Client: An arginine on one of the target's helices sits among acidic residues, facing my nanobody's CDR2. The target is an ABM domain-containing protein from Microbacteriaceae.

Target: MGGAPLIAKMVLLTVRDDRRNELLALLEATRVASTREPGTLQWQLHDDSDDPTTLALYESFLNENAVEEHDRSAAAIALVAAFDDCLAAPPIVHLLHTRQTGT

Starting nanobody: QVQLVESGGGLVQAGGSLRLSCAASGSIYSIEVMGWYRQAPGKERELVAAITTRSDDAYYADSVKGRFTISRDNAKNTVYLQMNSLKPEDTAVYYCAAINFRILKLYWGQGTQVTVSS

Modelled complex:
């Protein structure tokens, strides 16, 4: 069996203006925690070039166990628990498998 | 839609024990973390304990370590909080919570009152 595709998430967050700094602090704590997780391969936060209320998060993981390790972290739990208070709309989430490309 | 039903709250004297239960129903397949939050009057809601539904790893706030134990029953999709050596500062409404990390959604129960008298 060849390697399984990586698991990825693309997340769009529409952030309340009056709670943006609080959410950014929780996002940064989760990013820092992810750097210590060997199965979390990418955890990248992006500003939307056209919409200042939108943040985009790209995550990639080696496998399902890596996703579970990340999701059970205290930082990830605290981040998700803040969404009802800090977001203006529910997060938009796309669960993805990385497309294989030729070489 | 996930529904969470708490039970087991009540009035107890300091030093006593209570056991809270939370049964989850509905679209529970993707619930990966369940836990307990509490909110005392005039304070922010705070995480007390959490447990993963696949590996039963548990997390505790420092203020409750050694006194509270979270556990769950996989077959019933029910989470328990055993609260021992209760103190007046544990007085709060206790809320069950469940997290669906596939859609990044947290679900809340309606809460159960715990009152610890001195």

Consultant: That is Arg72, numbering sequentially along each chain. The site spans helices and neighbouring strands. All structures and binding changes here come from a model's assessment of each interface, not from measurement.

Client: What about Tyr59Trp in CDR2? The tyrosine only grazes the target's Arg72.

Consultant: Predicted binding is improved, making this the working design. Tryptophan rests on the target's Ala74, probably because its larger ring reaches further.

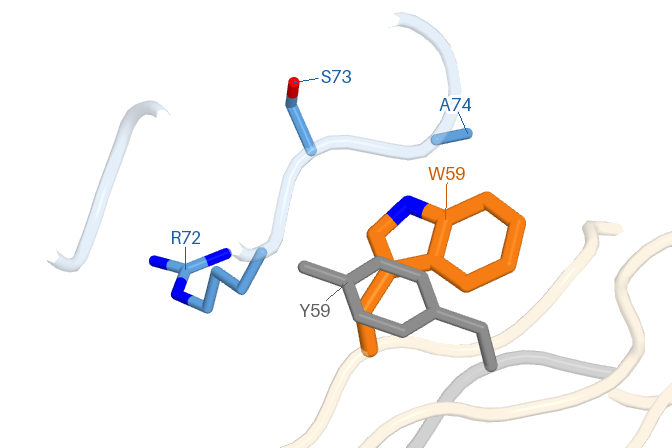
Tyr59Trp beside Arg72 and Ala74, with the old side chain gray, the new one orange and target residues blue. The close-ups each come from a single predicted structure, whose polar contacts are dashed; the text counts only contacts that most of the models share.

Client: And Ile103Tyr in CDR3, where isoleucine brushes the target's Pro91 and Val93?

Consultant: Predicted binding is sharply reduced, with no reliable placement for the nanobody. The ring may be too bulky.

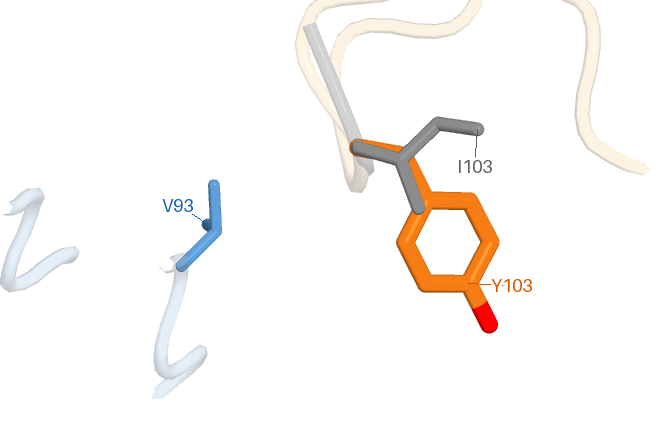
Ile103Tyr near the target's Val93.

Client: Ile103Trp, at that same light contact?

Consultant: This mutant also has greatly reduced predicted binding and no dependable pose. Isoleucine stays, perhaps suiting the loop's shape better than aromatics do.

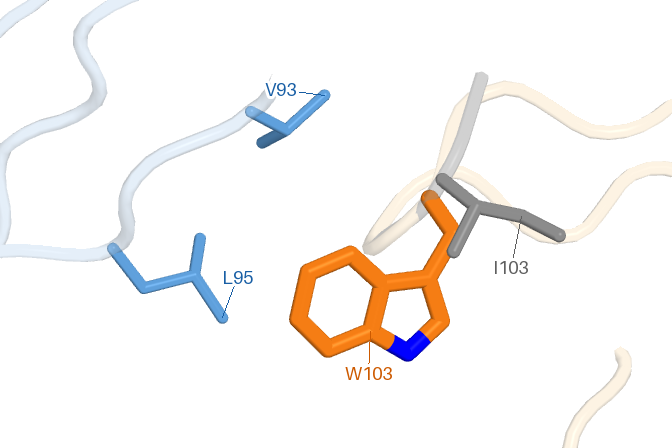
Ile103Trp near the target's Val93 and Leu95.

Client: Take Val33Gly with Arg54Lys. CDR1's valine lies against the target's Arg72, and CDR2's arginine forms a salt bridge with its Glu68.

Consultant: Together they leave predicted binding much reduced and the pose uncertain. Lost packing or lysine's shorter reach could be responsible.

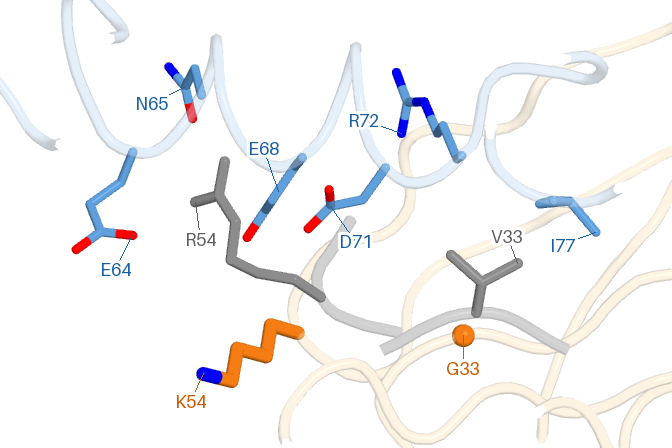
Val33Gly and Arg54Lys with target residues including Glu68 and Arg72.

Client: What about Ala58Thr plus Leu104Tyr? CDR2's alanine has no lasting contact; CDR3's leucine sits on the target's Val11, Val80, Phe83, Pro91 and Val93.

Consultant: The pair gives improved predicted binding, and both carry forward. Threonine skims Arg72. Tyrosine keeps the hydrophobic contacts and hydrogen-bonds to the target's Lys9 and Glu59, which plausibly suits a greasy patch with a polar edge.

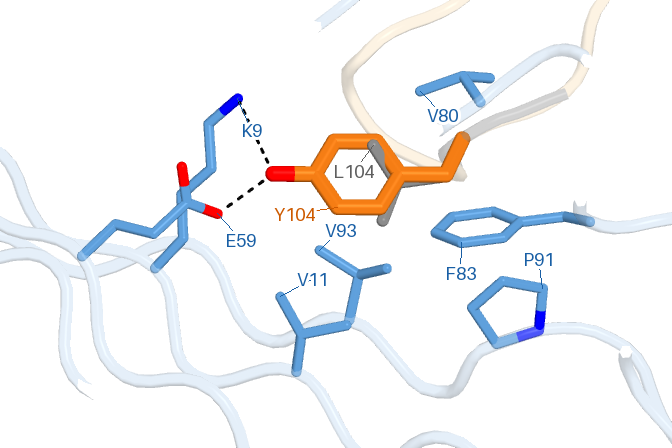
Leu104Tyr among the target's Lys9, Val11, Glu59 and Phe83.

Client: Val33Ala alone? Valine now touches the target's Asp71 and Arg72.

Consultant: Predicted binding is heavily reduced, and no convincing complex emerges. Alanine is probably too small to fill that space.

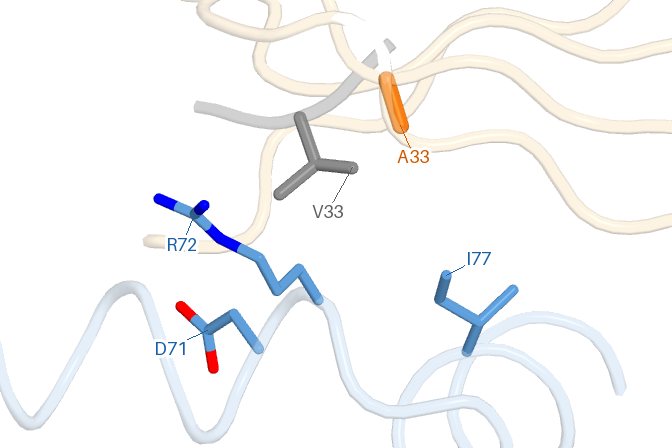
Val33Ala beside the target's Asp71, Arg72 and Ile77.

Client: Consider Phe101Trp with Ile103Phe in CDR3. Phenylalanine contacts the target's Asp71 and Val80, with a backbone hydrogen bond to Lys9; isoleucine skims Pro91 and Val93.

Consultant: The result is greatly reduced predicted binding. Tryptophan bonds to Asp71's backbone and adds Ala76 and Ile77, while Phe103 only brushes Pro91. The nanobody's Tyr104 loses Lys9, so the added bulk may distort the loop, though neither substitution is isolated.

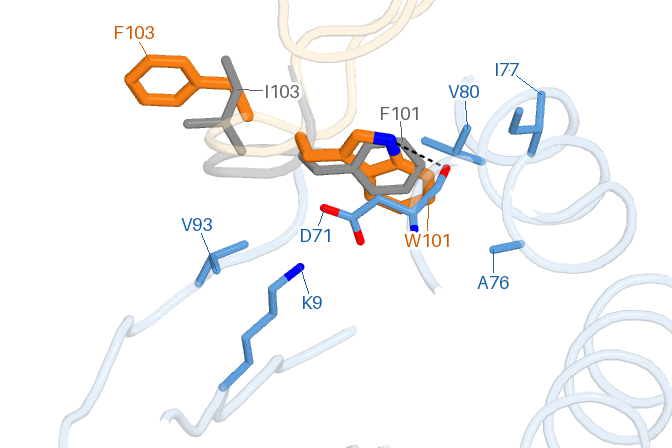
Phe101Trp and Ile103Phe with target residues including Lys9, Asp71 and Val93.

Client: Arg54Glu with Tyr104Arg? The arginine pairs with the target's Glu64 and Glu68, while the tyrosine covers the hydrophobic patch.

Consultant: Predicted binding is severely reduced, without a trustworthy pose. An acid facing acids, or a charge on a greasy surface, could each explain it.

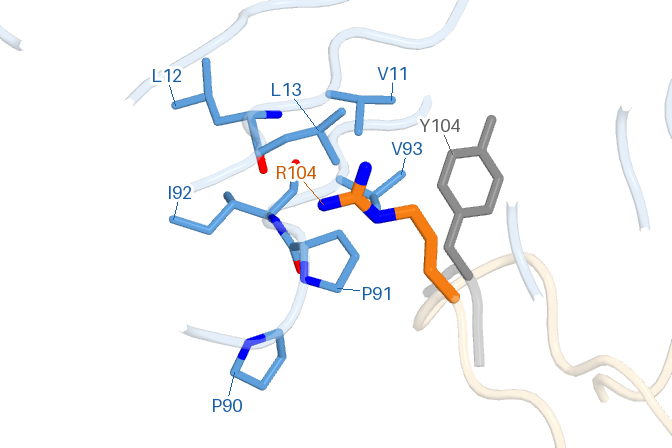
Tyr104Arg, overlaid on the earlier design's pose, near the target's Val11, Pro91 and Val93.

Client: What does Val33Ser do to the valine's spot against the target's Asp71 and Arg72?

Consultant: It leaves predicted binding far reduced and the placement unresolved. A small polar group apparently cannot replace valine's branched bulk.

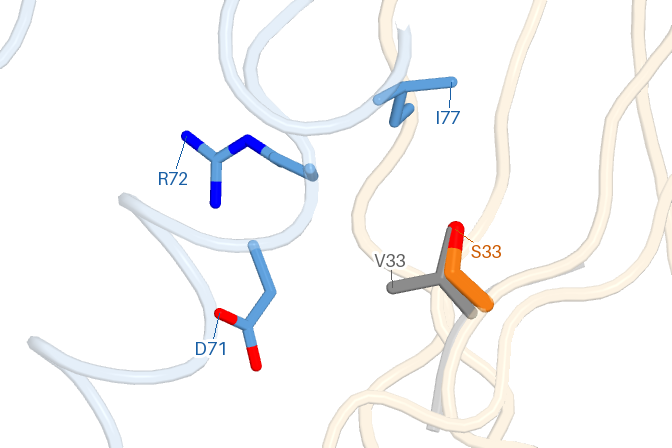
Val33Ser beside the target's Asp71, Arg72 and Ile77.

Client: And Tyr104Leu, reverting the residue that bonds to the target's Lys9 and Glu59?

Consultant: Predicted binding is reduced. Leucine covers the hydrophobic patch but makes neither hydrogen bond. With Thr58 unchanged, this shows tyrosine's own contribution, likely through its hydroxyl.

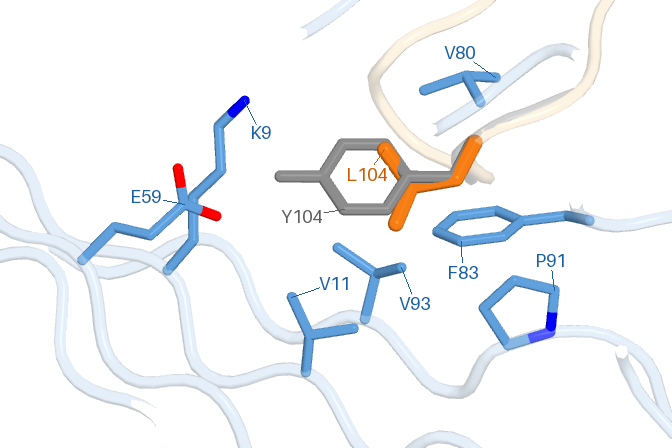
Tyr104Leu among the target's Lys9, Val11, Glu59 and Phe83.

Client: Thr58Ile with Tyr104His? Threonine grazes the target's Arg72, and tyrosine spans the patch and its polar edge.

Consultant: For this mutant, predicted binding is strongly reduced and no pose is credible. Histidine may be too short and polar, but isoleucine could share responsibility.

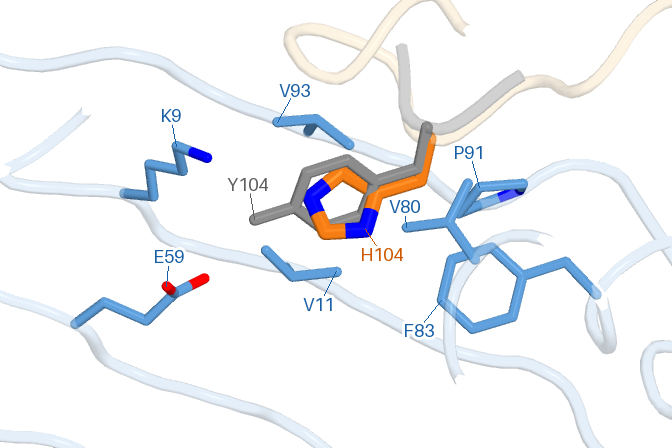
Tyr104His among the target's Lys9, Val11, Glu59 and Phe83.

Client: Leu106Met in CDR3, where leucine rests on the target's Ala81?

Consultant: Predicted binding is improved, and methionine joins the working design. It keeps Ala81 and adds Ile77 and Val80, presumably because its longer, flexible chain can follow the helix.

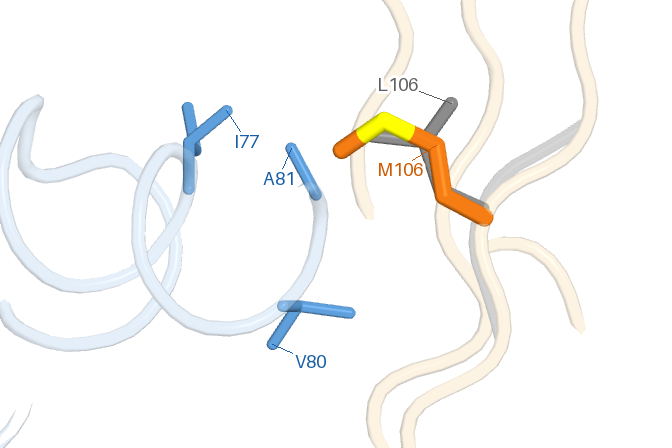
Leu106Met against the target's Ile77, Val80 and Ala81.

Client: Ser55Ala in CDR2? Serine hydrogen-bonds to the target's Glu68 through both side chain and backbone.

Consultant: That gives reduced predicted binding. Alanine hardly reaches Glu68, and the nanobody's Arg54, Tyr104 and Met106 each lose some packing. The hydroxyl probably helps anchor the loop.

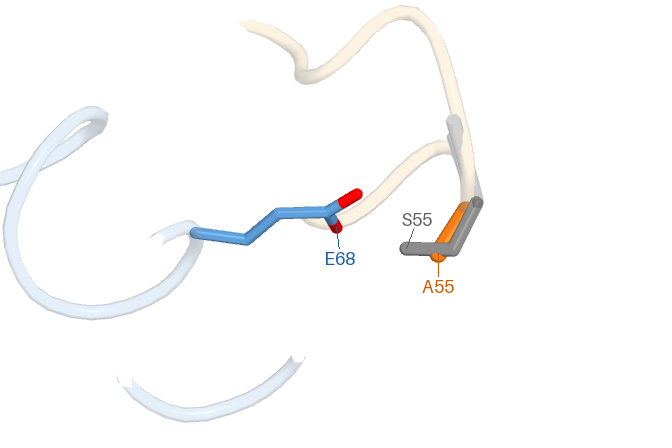
Ser55Ala beside the target's Glu68.

Client: How about Ile99Leu in CDR3? Isoleucine lies on the target's Ile77 and Val80.

Consultant: Predicted binding comes out reduced. Leucine keeps both contacts, but the nanobody's Met106 loses Ile77, suggesting that branching affects how neighbours fit.

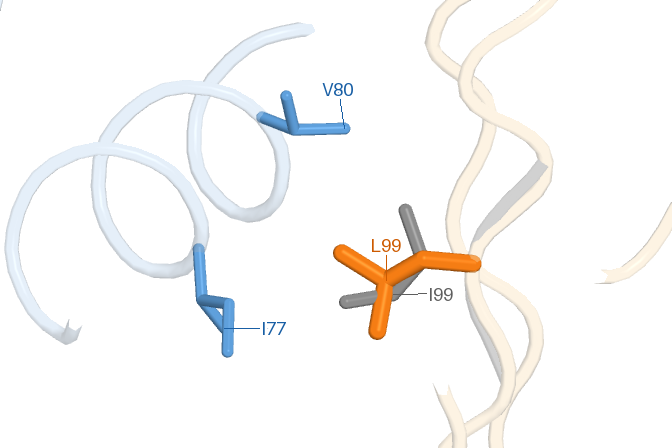
Ile99Leu against the target's Ile77 and Val80.

Client: Thr52Ile in CDR2? Threonine hydrogen-bonds to the target's Glu68 and nestles against Arg72.

Consultant: Here predicted binding is greatly reduced. Isoleucine retains only Arg72, and the nanobody's Val33 and Tyr37 lose contacts, although Phe101 gains the target's Ile77. This spot seems to need a compact hydrogen-bond donor.

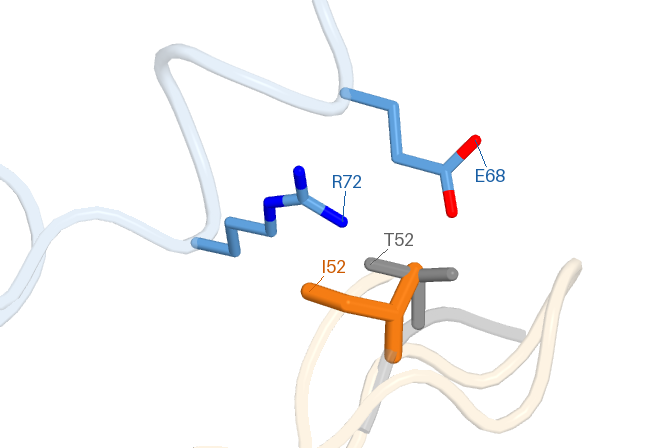
Thr52Ile beside the target's Glu68 and Arg72.

Client: Phe101Tyr? The phenylalanine sits on the target's Asp71 and Val80, its backbone bonded to Lys9.

Consultant: With tyrosine, predicted binding is improved, so it carries forward. The Lys9 bond goes, but the ring keeps its packing and bonds to Asp71's backbone. The nanobody's Thr58 and Trp59 also engage Arg72 more closely. Tyrosine probably adds a hydrogen bond without tryptophan's bulk.

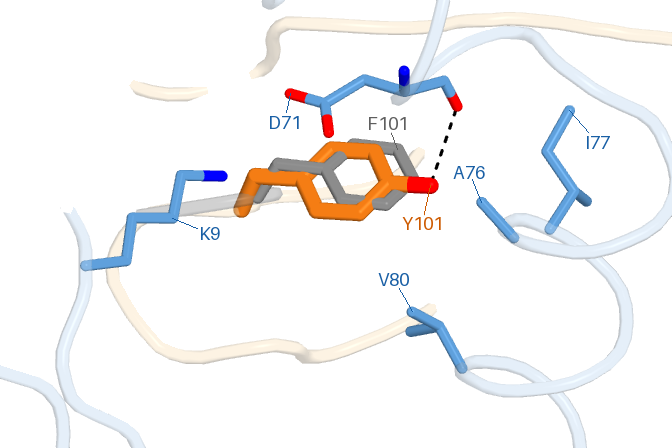
Phe101Tyr near the target's Lys9, Asp71 and Val80.

Client: And Tyr101Arg, replacing that ring on the target's Asp71 and Val80?

Consultant: Predicted binding is sharply reduced. Arginine forms a salt bridge with Asp71 but loses Val80 and approaches the positive Lys9, while the nanobody's Ser55 loses its backbone bond to Glu68. Repulsion and lost packing likely outweigh the new pairing.

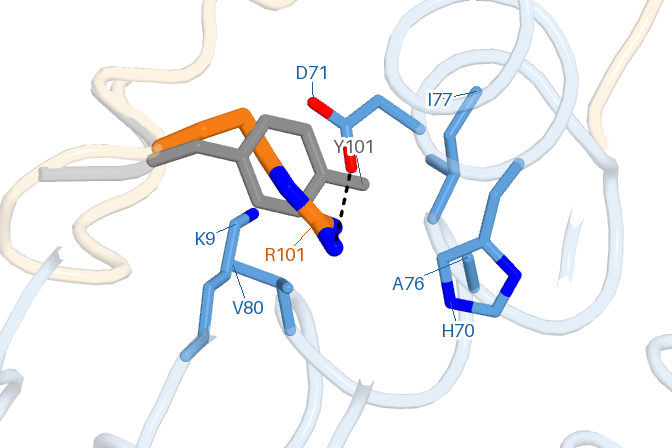
Tyr101Arg near the target's Lys9, Asp71 and Val80.

Client: Asp57Gly with Thr58Leu in CDR2? Both hold the target's Arg72, through a salt bridge and a backbone hydrogen bond respectively.

Consultant: In combination, predicted binding is reduced. Both new residues merely brush Arg72, and the nanobody's Thr52 lets go of Glu68. The polar network probably loosens, though the two effects cannot be separated.

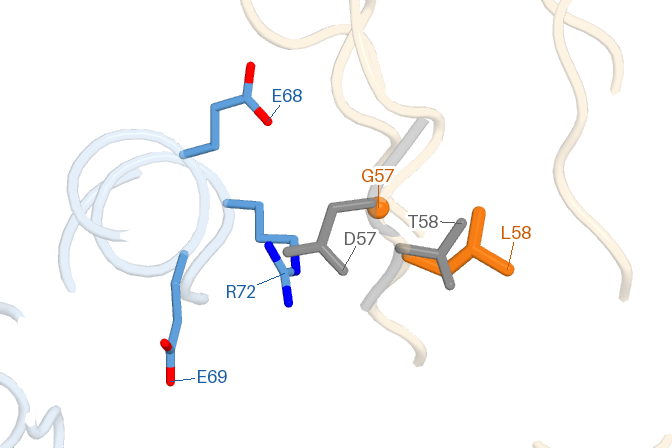
Asp57Gly and Thr58Leu near the target's Glu68 and Arg72.

Client: Which design is best overall?

Consultant: The one carrying Ala58Thr, Tyr59Trp, Phe101Tyr, Leu104Tyr and Leu106Met. Its modelled interface is confident, and predicted binding is greatly improved over the start.

Final nanobody: QVQLVESGGGLVQAGGSLRLSCAASGSIYSIEVMGWYRQAPGKERELVAAITTRSDDTWYADSVKGRFTISRDNAKNTVYLQMNSLKPEDTAVYYCAAINYRIYKMYWGQGTQVTVSS

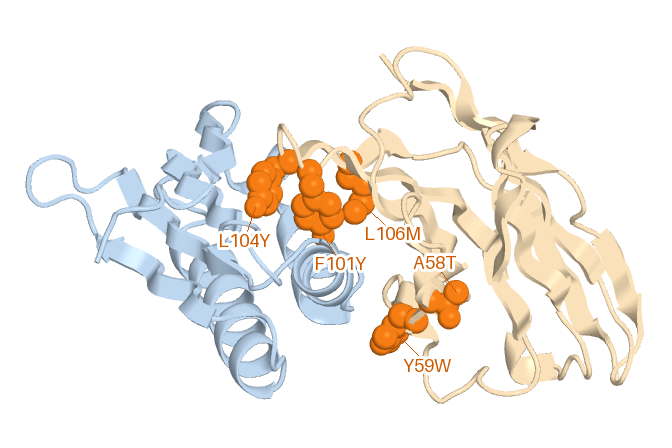
The final complex, target pale blue and nanobody pale orange, with changed side chains as orange spheres.

Client: What does this target want from a binder?

Consultant: The predictions favor a polar grip from CDR2: Thr52, Arg54 and Ser55 on the target's Glu68, and Asp57 and the Thr58 backbone on its Arg72. Beside them, the nanobody's Val33 supplies branched packing and Trp59 a broad ring.

From CDR3, they favor hydrophobic Ile99 and flexible Met106 along the target's Ile77, Val80 and Ala81, plus tyrosines that both pack and hydrogen-bond. Tyr101 reaches the target's Asp71 backbone, and Tyr104 covers its hydrophobic patch while bonding to Lys9 and Glu59.

On the nanobody, they argue against shrinking Val33, removing the hydroxyls at 52, 55 or 104, swapping Ile99 for leucine, and placing aromatics at 103 or arginine at 101.